Designing a nanobody against a MerR family regulator

Our target is a DNA-binding transcriptional regulator of the MerR family, from Actinomycetes.

Here is its sequence: MTGLLSIGEFATVTHLSVKTLRHYHEAGLLTPERVDPHSGYRYYSADQIPTAQVIRRFRDLDMPVPEVRRLLAADVGDRGALIADHLALLQRRLAATSEAVGTLQRLLEPAPRPLDVVYRHEPAAG

And here is the starting nanobody, numbered sequentially rather than by an antibody scheme: QVQLVESGGGLVQPGGSLRLSCAASGFDIEDYFTNWYRQVPGQGLEWVTSILFPGFTDYADSVKGRFTVSRDNPKSTVSLQMNSLKPEDTGVYYCMAHKLIGPSSAHWGQGTQVTVSS

Computed backbone of the complex, before any changes:
């Protein structure tokens, strides 16, 4: 199949920038199918589109590039653990954010009023 | 020998549902990134969905919310549940599997026809 795309075409269809694609190549995260030996121009296969979209999705989940590369290179048994580690990190961030929101909400509340002094008296006989 | 065979295509009315299957033989489906593509008449191949492993899937915007991909490792199959089908979903659906790292030979099925028409 002759589905090679220039880096510009691949950037367009994957909604990534050319700069991002170059970075992914240098980081070993997404390697062009072919690099012209004379010009150095990068060509990608249409078969690489889903991989680029998966990378984008993990990046949207705040996974750093080296971690995404590690995930994609991992065997089946290790991939689950890497995802679970990132999930745990995001869950901790969520909990911390929720706690911060609660703290800010309490700072916006009026100061608690002292309870009124309750008059105490002995129970009536009887 | 590595083979992928798609099945489950057919004619369906708009709003209907179909379930496609991709049966893998000659390799361990767990080791591969499995994808669905479709070829709409007069257009090139369009990526539809991917499954890296159970619980991690991705979808093209045009099918998000309507299509669900899943994998059954014991049966060595990947399934595509297609709901709320539209005429623009008409095309030949191909299953493709490949390794994630390095240059790879993609393994393609022969395709299954899906036609959504009144």
């Amino acid at each position: 199949m002759t589905g090679l795309l220039s880096i510009g075409e691949f950037a367009t269809v994957t909604h990534l920038s050319v700069k991002t694609l170059r970075h992914y190549h240098e980081a070993g995260l997404l390697t062009p199918e072919r690099v012209d030996p004379h010009s150095g121009y990068r060509y990608y296969s249409a078969d690489q589109i889903p991989t680029a979209q998966v990378i984008r999705r993990f990046r949207d989940l705040d996974m750093p590039v080296p971690e995404v590369r590690r995930l994609l290179a991992a065997d089946v048994g290790d991939r689950g653990a890497l995802i679970a580690d990132h999930l745990a990190l995001l869950q901790r961030r969520l909990a911390a954010t929720s706690e911060a929101v609660g703290t800010l909400q309490r700072l916006l509340e009026p100061a608690p009023r002292p309870l009124d002094v309750v008059y105490r008296h002995e129970p009536a006989a009887g | 020998q590595v083979q992928l065979v798609e099945s489950g295509g057919g004619l369906v009315q708009p709003g209907g549902s179909l379930r496609l299957s991709c049966a893998a033989s000659g390799f361990d489906i767990e080791d591969y990134f499995t994808n669905w593509y479709r070829q709409v008449p007069g257009q090139g191949l369009e990526w539809v969905t991917s499954i890296l492993f159970p619980g991690f899937t991705d979808y093209a915007d045009s099918v998000k919310g309507r299509f669900t991909v899943s994998r059954d490792n014991p049966k060595s199959t990947v399934s595509l549940q297609m709901n709320s089908l539209k005429p623009e979903d008409t095309g030949v659906y191909y299953c493709m599997a490949h390794k994630l790292i390095g240059p790879s030979s993609a393994h393609w099925g022969q395709g299954t026809q899906v036609t959504v028409s009144s």

Every structure and binding effect you meet here is a computed prediction, and none has been measured.

Our first candidate has asparagine in place of His98 and leucine in place of Ile101, both in the binder's CDR3. According to the structural model, the pair increases binding. His98 grazes the target's Asp47 and Thr51, and asparagine grazes only Asp47. Leucine keeps isoleucine's contacts with target Leu72 and Ala73 and also reaches Arg69. That wider coverage of the helix may help, though we cannot separate the two substitutions. Both enter the working design, our best so far.

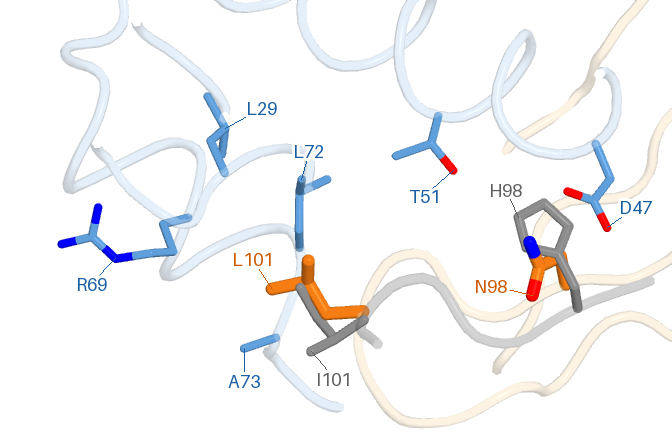
Asn98 and Leu101 near target Asp47, Thr51, Arg69, Leu72 and Ala73, with old side chains gray, new ones orange and target residues blue. Here and below, any dashes link polar atoms that lie close in one sampled model; the text counts only contacts that most of the models share.

Next comes valine in place of Asp58, in CDR2. The model says this strengthens the interface. Aspartate forms a salt bridge with target Arg56, whereas valine rests against Arg57. Arginine has a long hydrocarbon stem, so nonpolar contact may be worth more here than a charge pair. We keep the valine.

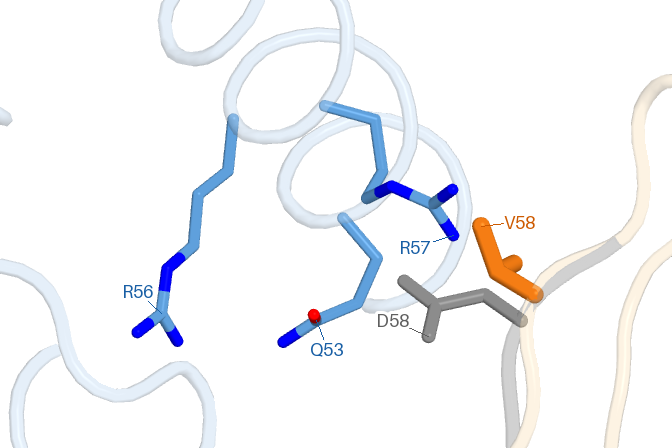
Valine in place of Asp58, beside target Gln53, Arg56 and Arg57.

For predicted binding, asparagine in place of Met96 in CDR3 is detrimental. Methionine lies against target Asp47, while asparagine finds no lasting partner, probably because it is too short to span the gap. Methionine stays.

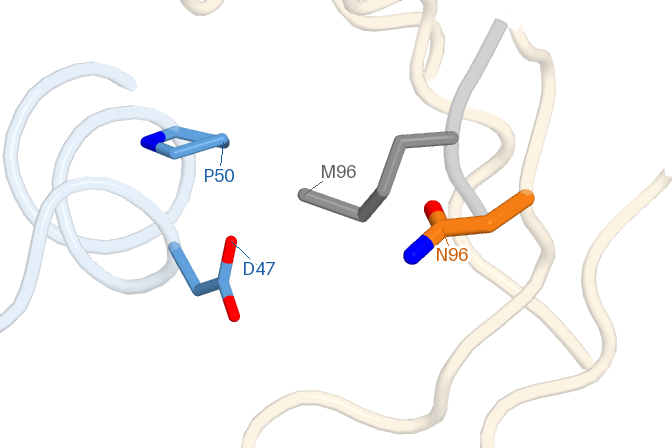
Asparagine in place of Met96, with target Asp47 and Pro50.

With tyrosine in place of Asp31 in CDR1, the modelled interaction loses a great deal of strength against the working design. Aspartate only brushes target Val76 and Arg79, yet the variant cannot be placed reliably on the target. Such light contacts do not explain the loss, and we keep aspartate.

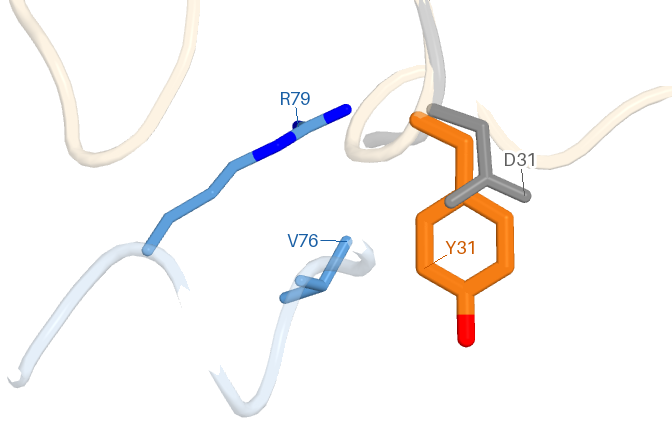
Tyrosine in place of Asp31, near target Val76 and Arg79.

Now take glutamate in place of Phe33, threonine in place of Asn35 and phenylalanine in place of Leu52. The computed binding verdict is much worse. In the working design, Phe33 meets target Pro50 and Thr51, Asn35 meets Pro50, and Leu52 meets the target's Phe58. The candidate has no dependable binding geometry. A charge beside the nonpolar proline ring could be costly, but any of the three might be responsible, and none is kept.

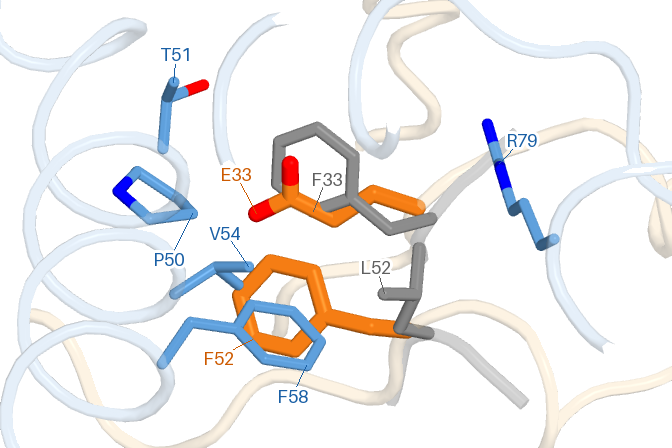
Glu33 and Phe52 laid onto the earlier design's pose, with target Pro50, Thr51, Val54 and Phe58.

Consider leucine in place of Phe53 in CDR2, which is predicted to worsen binding sharply. The ring sits against target Ile83, and with leucine the model no longer settles on a trustworthy complex. A smaller, branched side chain apparently cannot do the ring's job in this loop, so the working design is unchanged.

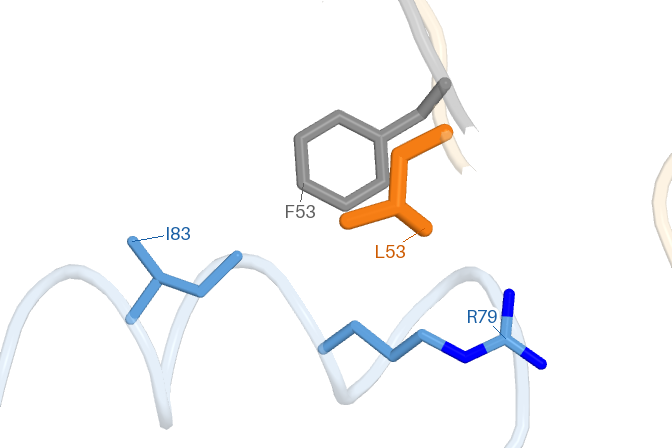
Leucine in place of Phe53, with target Arg79 and Ile83.

According to the structural model, arginine in place of Leu100 in CDR3 leaves binding about the same. Leucine leans on target Leu72, whereas arginine just skims Ala73. Elsewhere, binder Leu101 trades target Ala73 for Thr51 and binder Trp108 picks up target Met1, while binder Phe33 and Val58 let go of Thr51 and Arg57. The gains and losses may cancel, and we stay with leucine.

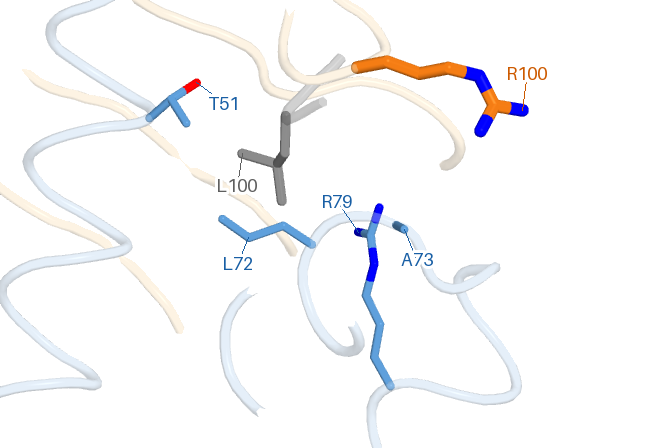
Arginine in place of Leu100, among target Thr51, Leu72, Ala73 and Arg79.

This candidate has isoleucine in place of Phe56 in CDR2 and phenylalanine in place of Leu100. The model says they weaken the interface. Phe56 covers the target's Val54, Arg57 and Phe58, but isoleucine hardly reaches Arg57. Binder Thr57 also loses a backbone hydrogen bond to that arginine, and Met96 leaves target Asp47. The new Phe100 adds target Ala73 to its Leu72 contact, seemingly too little compensation. We take neither.

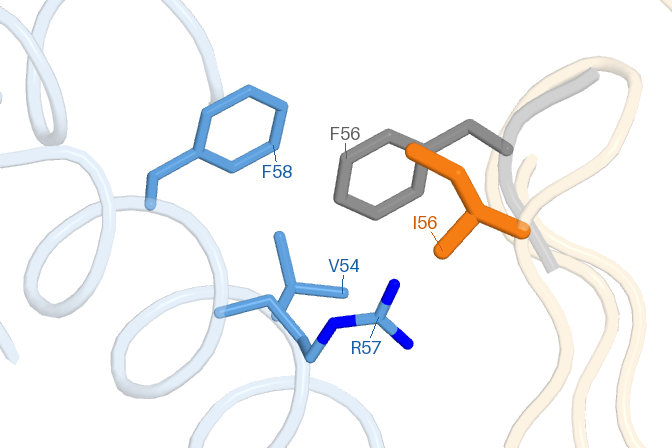
Isoleucine in place of Phe56, facing target Val54, Arg57 and Phe58.

For binding to the target, phenylalanine in place of Leu101 is expected to be detrimental. Leucine spans target Arg69, Leu72 and Ala73, while the ring only brushes Leu72, suggesting that it fits this helix surface poorly. New contacts elsewhere, with target Met1 and Arg79, do not rescue the candidate. Leucine remains.

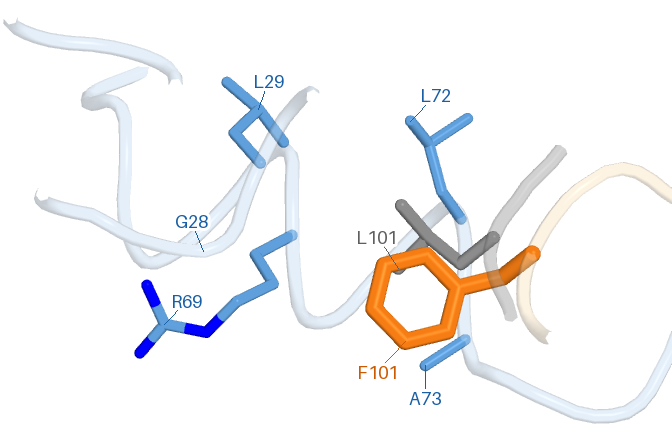
Phenylalanine in place of Leu101, near target Arg69, Leu72 and Ala73.

With isoleucine in place of Phe53 and tryptophan in place of Phe56, the predicted interaction is far weaker than the working design's. Phe53 contacts target Ile83, and Phe56 the patch around target Val54, but the variant has no credible placement to compare. Both replacements are hydrophobic, so shape may be the trouble at either site. Both are dropped.

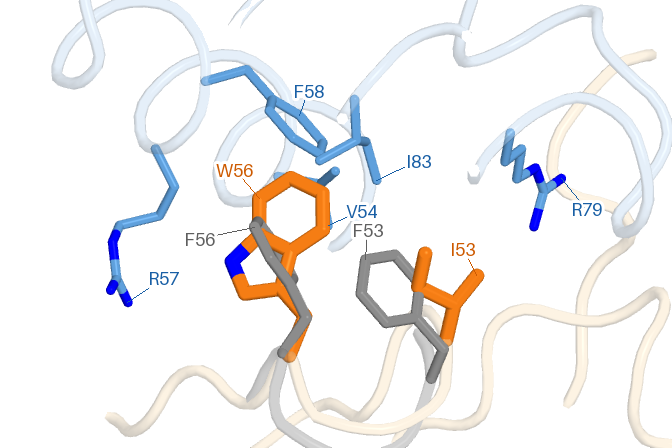
Ile53 and Trp56 laid onto the earlier design's pose, with target Val54, Arg57, Phe58 and Ile83.

For methionine in place of Phe33 in CDR1, the computed binding verdict is an improvement. Methionine preserves the contacts with target Pro50 and Thr51 and adds Val54, while binder Trp108 gains target Met1. A flexible nonpolar chain plausibly follows this helix better than a rigid ring. Met33 joins the working design.

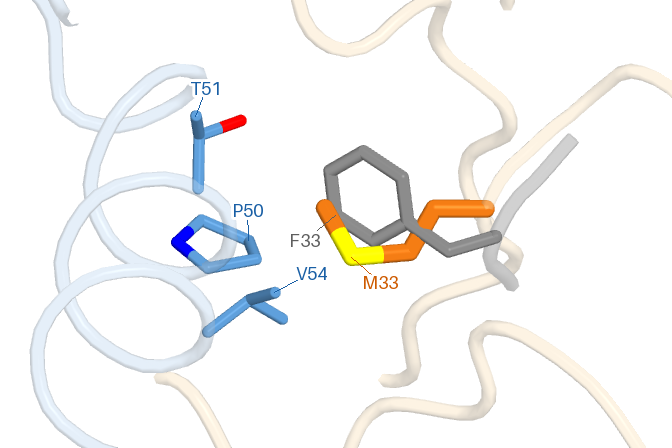
Methionine in place of Phe33, with target Pro50, Thr51 and Val54.

Consider methionine in place of Thr34 in CDR1 and glycine in place of Ser104 in CDR3, which together tend to leave predicted binding alone. Neither residue at 34 holds onto the target, and glycine gives up only faint contacts with target Glu33 and Asp47. Elsewhere, binder Glu30 and Val58 gain target Val76 and Gln53, while Trp108 slips off Asp47. We carry neither substitution forward.

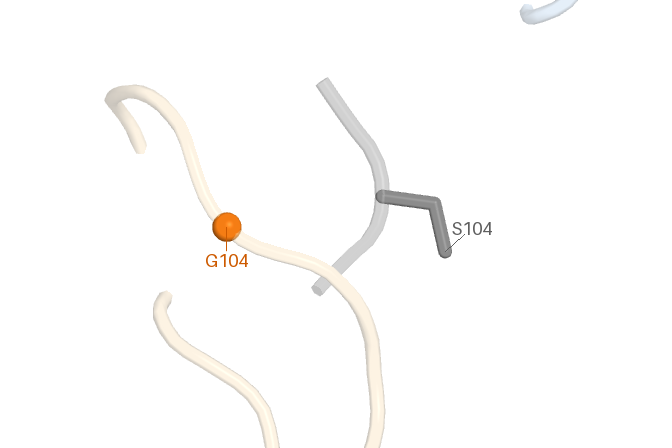
Glycine in place of Ser104, with the old binder laid onto the new pose and no target residue close enough to draw.

According to the structural model, glycine in place of Ala106 in CDR3 leaves binding essentially unaffected. Both this position and binder Trp108 lose touch with target Asp47, while binder Val58 gains Gln53. The alanine methyl group seems dispensable, but with nothing gained, it stays.

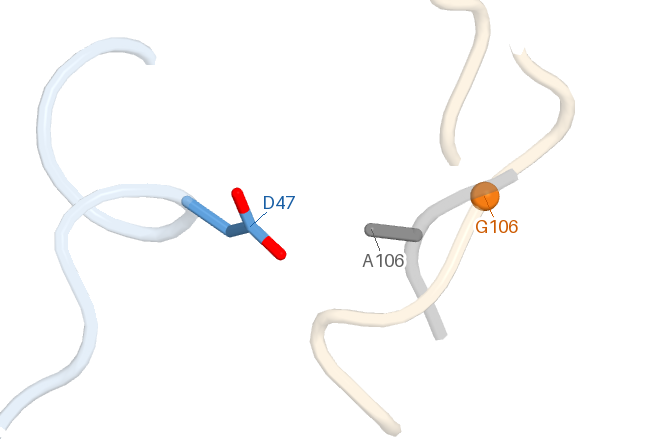
Glycine in place of Ala106, beside target Asp47.

Now we have leucine in place of Phe53 again, with histidine in place of Asn98. The model says the pair weakens the interface. Histidine retains the hydrogen bond that asparagine now makes to target Thr51, but leucine scarcely reaches target Ile83. Binder Met33 also loses Thr51, and Trp108 loses Asp47. Leucine's earlier result makes it the likelier cause, though this candidate does not isolate it. Neither is adopted.

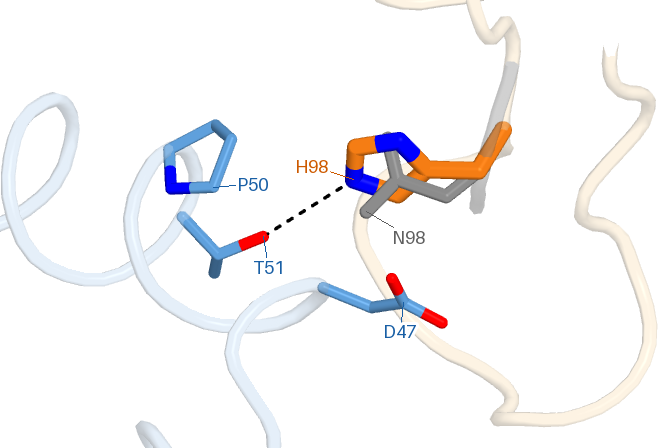
Histidine in place of Asn98, with target Asp47, Pro50 and Thr51.

For modelled binding, arginine in place of Ser50 with isoleucine in place of Phe56, both in CDR2, is strongly detrimental. Serine lightly touches target Pro50, and Phe56 covers target Val54, Arg57 and Phe58. No convincing complex emerges for the variant. Crowding by arginine, loss of the ring, or both could explain that, and we discard the pair.

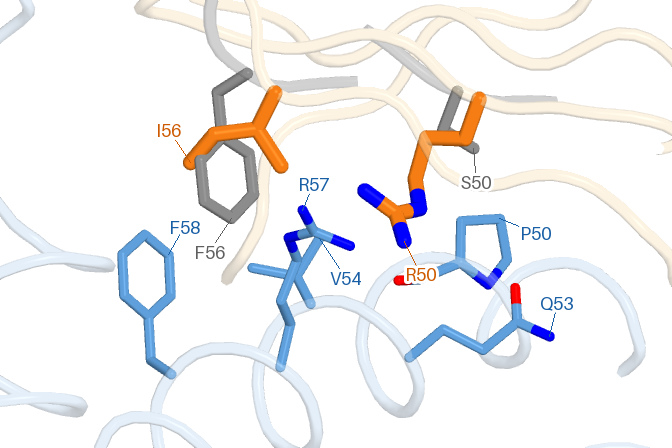
Arg50 and Ile56 in the binder, with target Pro50, Val54, Arg57 and Phe58.

With glycine in place of Phe53, glycine in place of Pro54 and phenylalanine in place of Val58, the predicted interaction gains a great deal of strength. Where valine meets only target Arg57, the new ring covers the target's Val54, Arg57 and Phe58. Binder Phe56 leaves that patch for target Arg79. Gly53 gives up target Ile83 but makes a backbone hydrogen bond to Arg79, and Gly54 grazes target Val76, where proline had no stable contact. Binder Glu30 and Trp47 gain Val76 and Arg57 as well.

Why can position 53 lose its ring now? Perhaps the glycines let CDR2 rearrange while the new phenylalanine anchors it. The credit belongs to all three together, and all enter the working design.

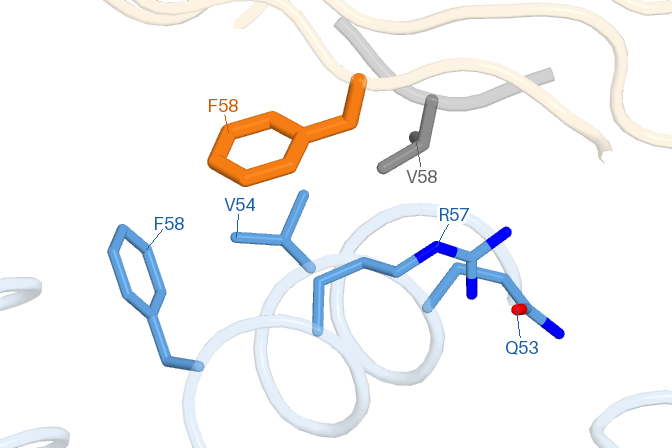
Phenylalanine in place of binder Val58, with target Gln53, Val54, Arg57 and Phe58.

Take phenylalanine in place of Leu52, aspartate in place of Gly53 and proline in place of Tyr59. The computed binding verdict is much worse. Position 52 moves from target Val54 to target Phe58 and Arg79. Aspartate touches target Val76 and swaps the backbone hydrogen bond to Arg79 for a salt bridge, while proline preserves the backbone bond to target Arg57. These contacts hardly explain so large a loss, although binder Glu30 and Phe56 do lose Val76 and Arg79. We keep none of the three.

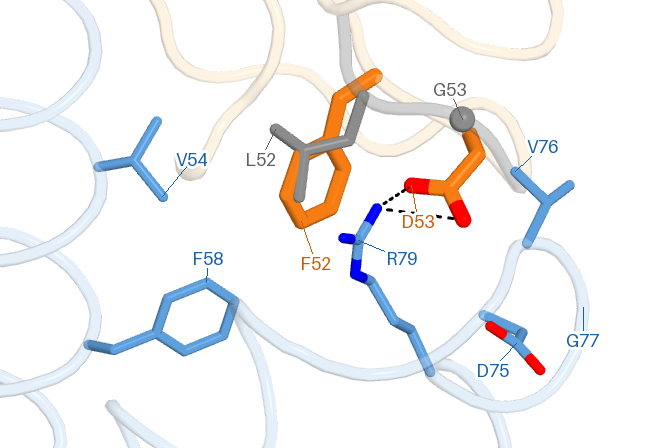
Phe52 and Asp53 in the binder, with target Val54, Phe58, Val76 and Arg79.

Consider glycine in place of Glu30 and aspartate in place of Asn35, both in CDR1, which are predicted to worsen binding greatly. Glu30 lies against target Val76 and Asn35 against target Pro50, while the variant's position on the target is uncertain. Losing the first contact or burying a charge at the second might be responsible. Both are set aside.

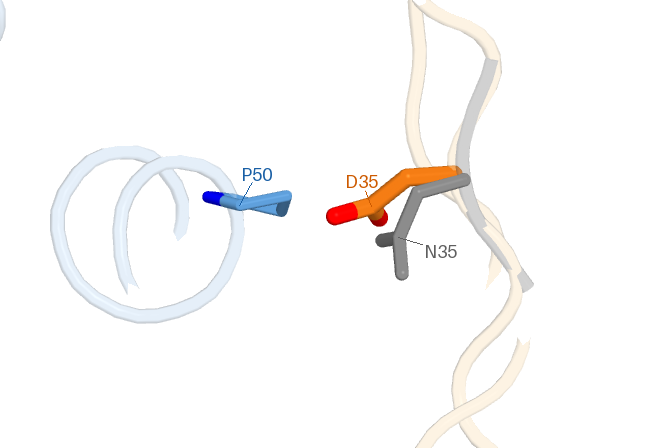
Aspartate in place of Asn35, laid onto the earlier design's pose beside target Pro50.

Our best design therefore carries Met33, Gly53, Gly54, Phe58, Asn98 and Leu101. It is predicted to bind far better than the starting nanobody, with a confidently modelled interface.

Here is its sequence: QVQLVESGGGLVQPGGSLRLSCAASGFDIEDYMTNWYRQVPGQGLEWVTSILGGGFTFYADSVKGRFTVSRDNPKSTVSLQMNSLKPEDTGVYYCMANKLLGPSSAHWGQGTQVTVSS

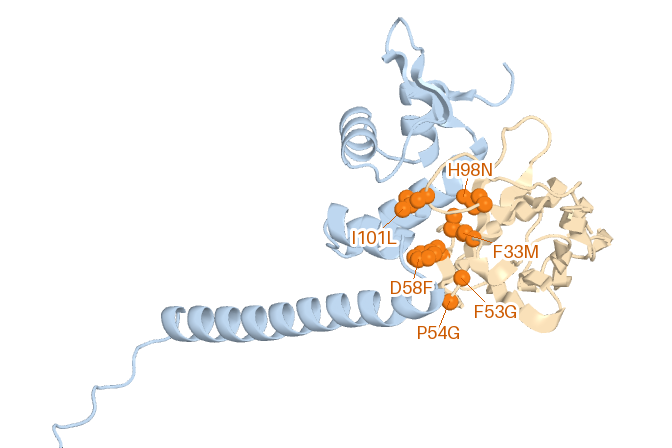
The whole final complex, with the target pale blue, the binder pale orange and side chains that differ from the start as orange spheres.

So what does this target want? Along its helix from Ala46 to Phe58, the predictions favor well-fitted nonpolar side chains: the binder's flexible Met33 over Pro50, Thr51 and Val54, its long Met96 against Asp47, and its aromatic Phe58 over Val54, Arg57 and the target's own Phe58. The binder's neutral Asn35 and framework Trp47 also meet Pro50, and its Tyr37, Tyr59, Asn98 and Trp108 supply hydrogen bonds.

From target Leu72 to Ile83, the predictions favor leucine at binder position 101 and, in company with binder Phe58, glycines at 53 and 54, with Phe56 against target Arg79 and Ile83. Binder positions 34, 100, 104 and 106 look more tolerant.

They argue against tyrosine at binder position 31, asparagine at 96, phenylalanine at 101 and leucine at 53. With less certainty, because these came in combinations, they also disfavor replacing Phe56 or putting charge at 33, 35, 50 or 53. On this surface, the predictions tend to reward close fit more than salt bridges.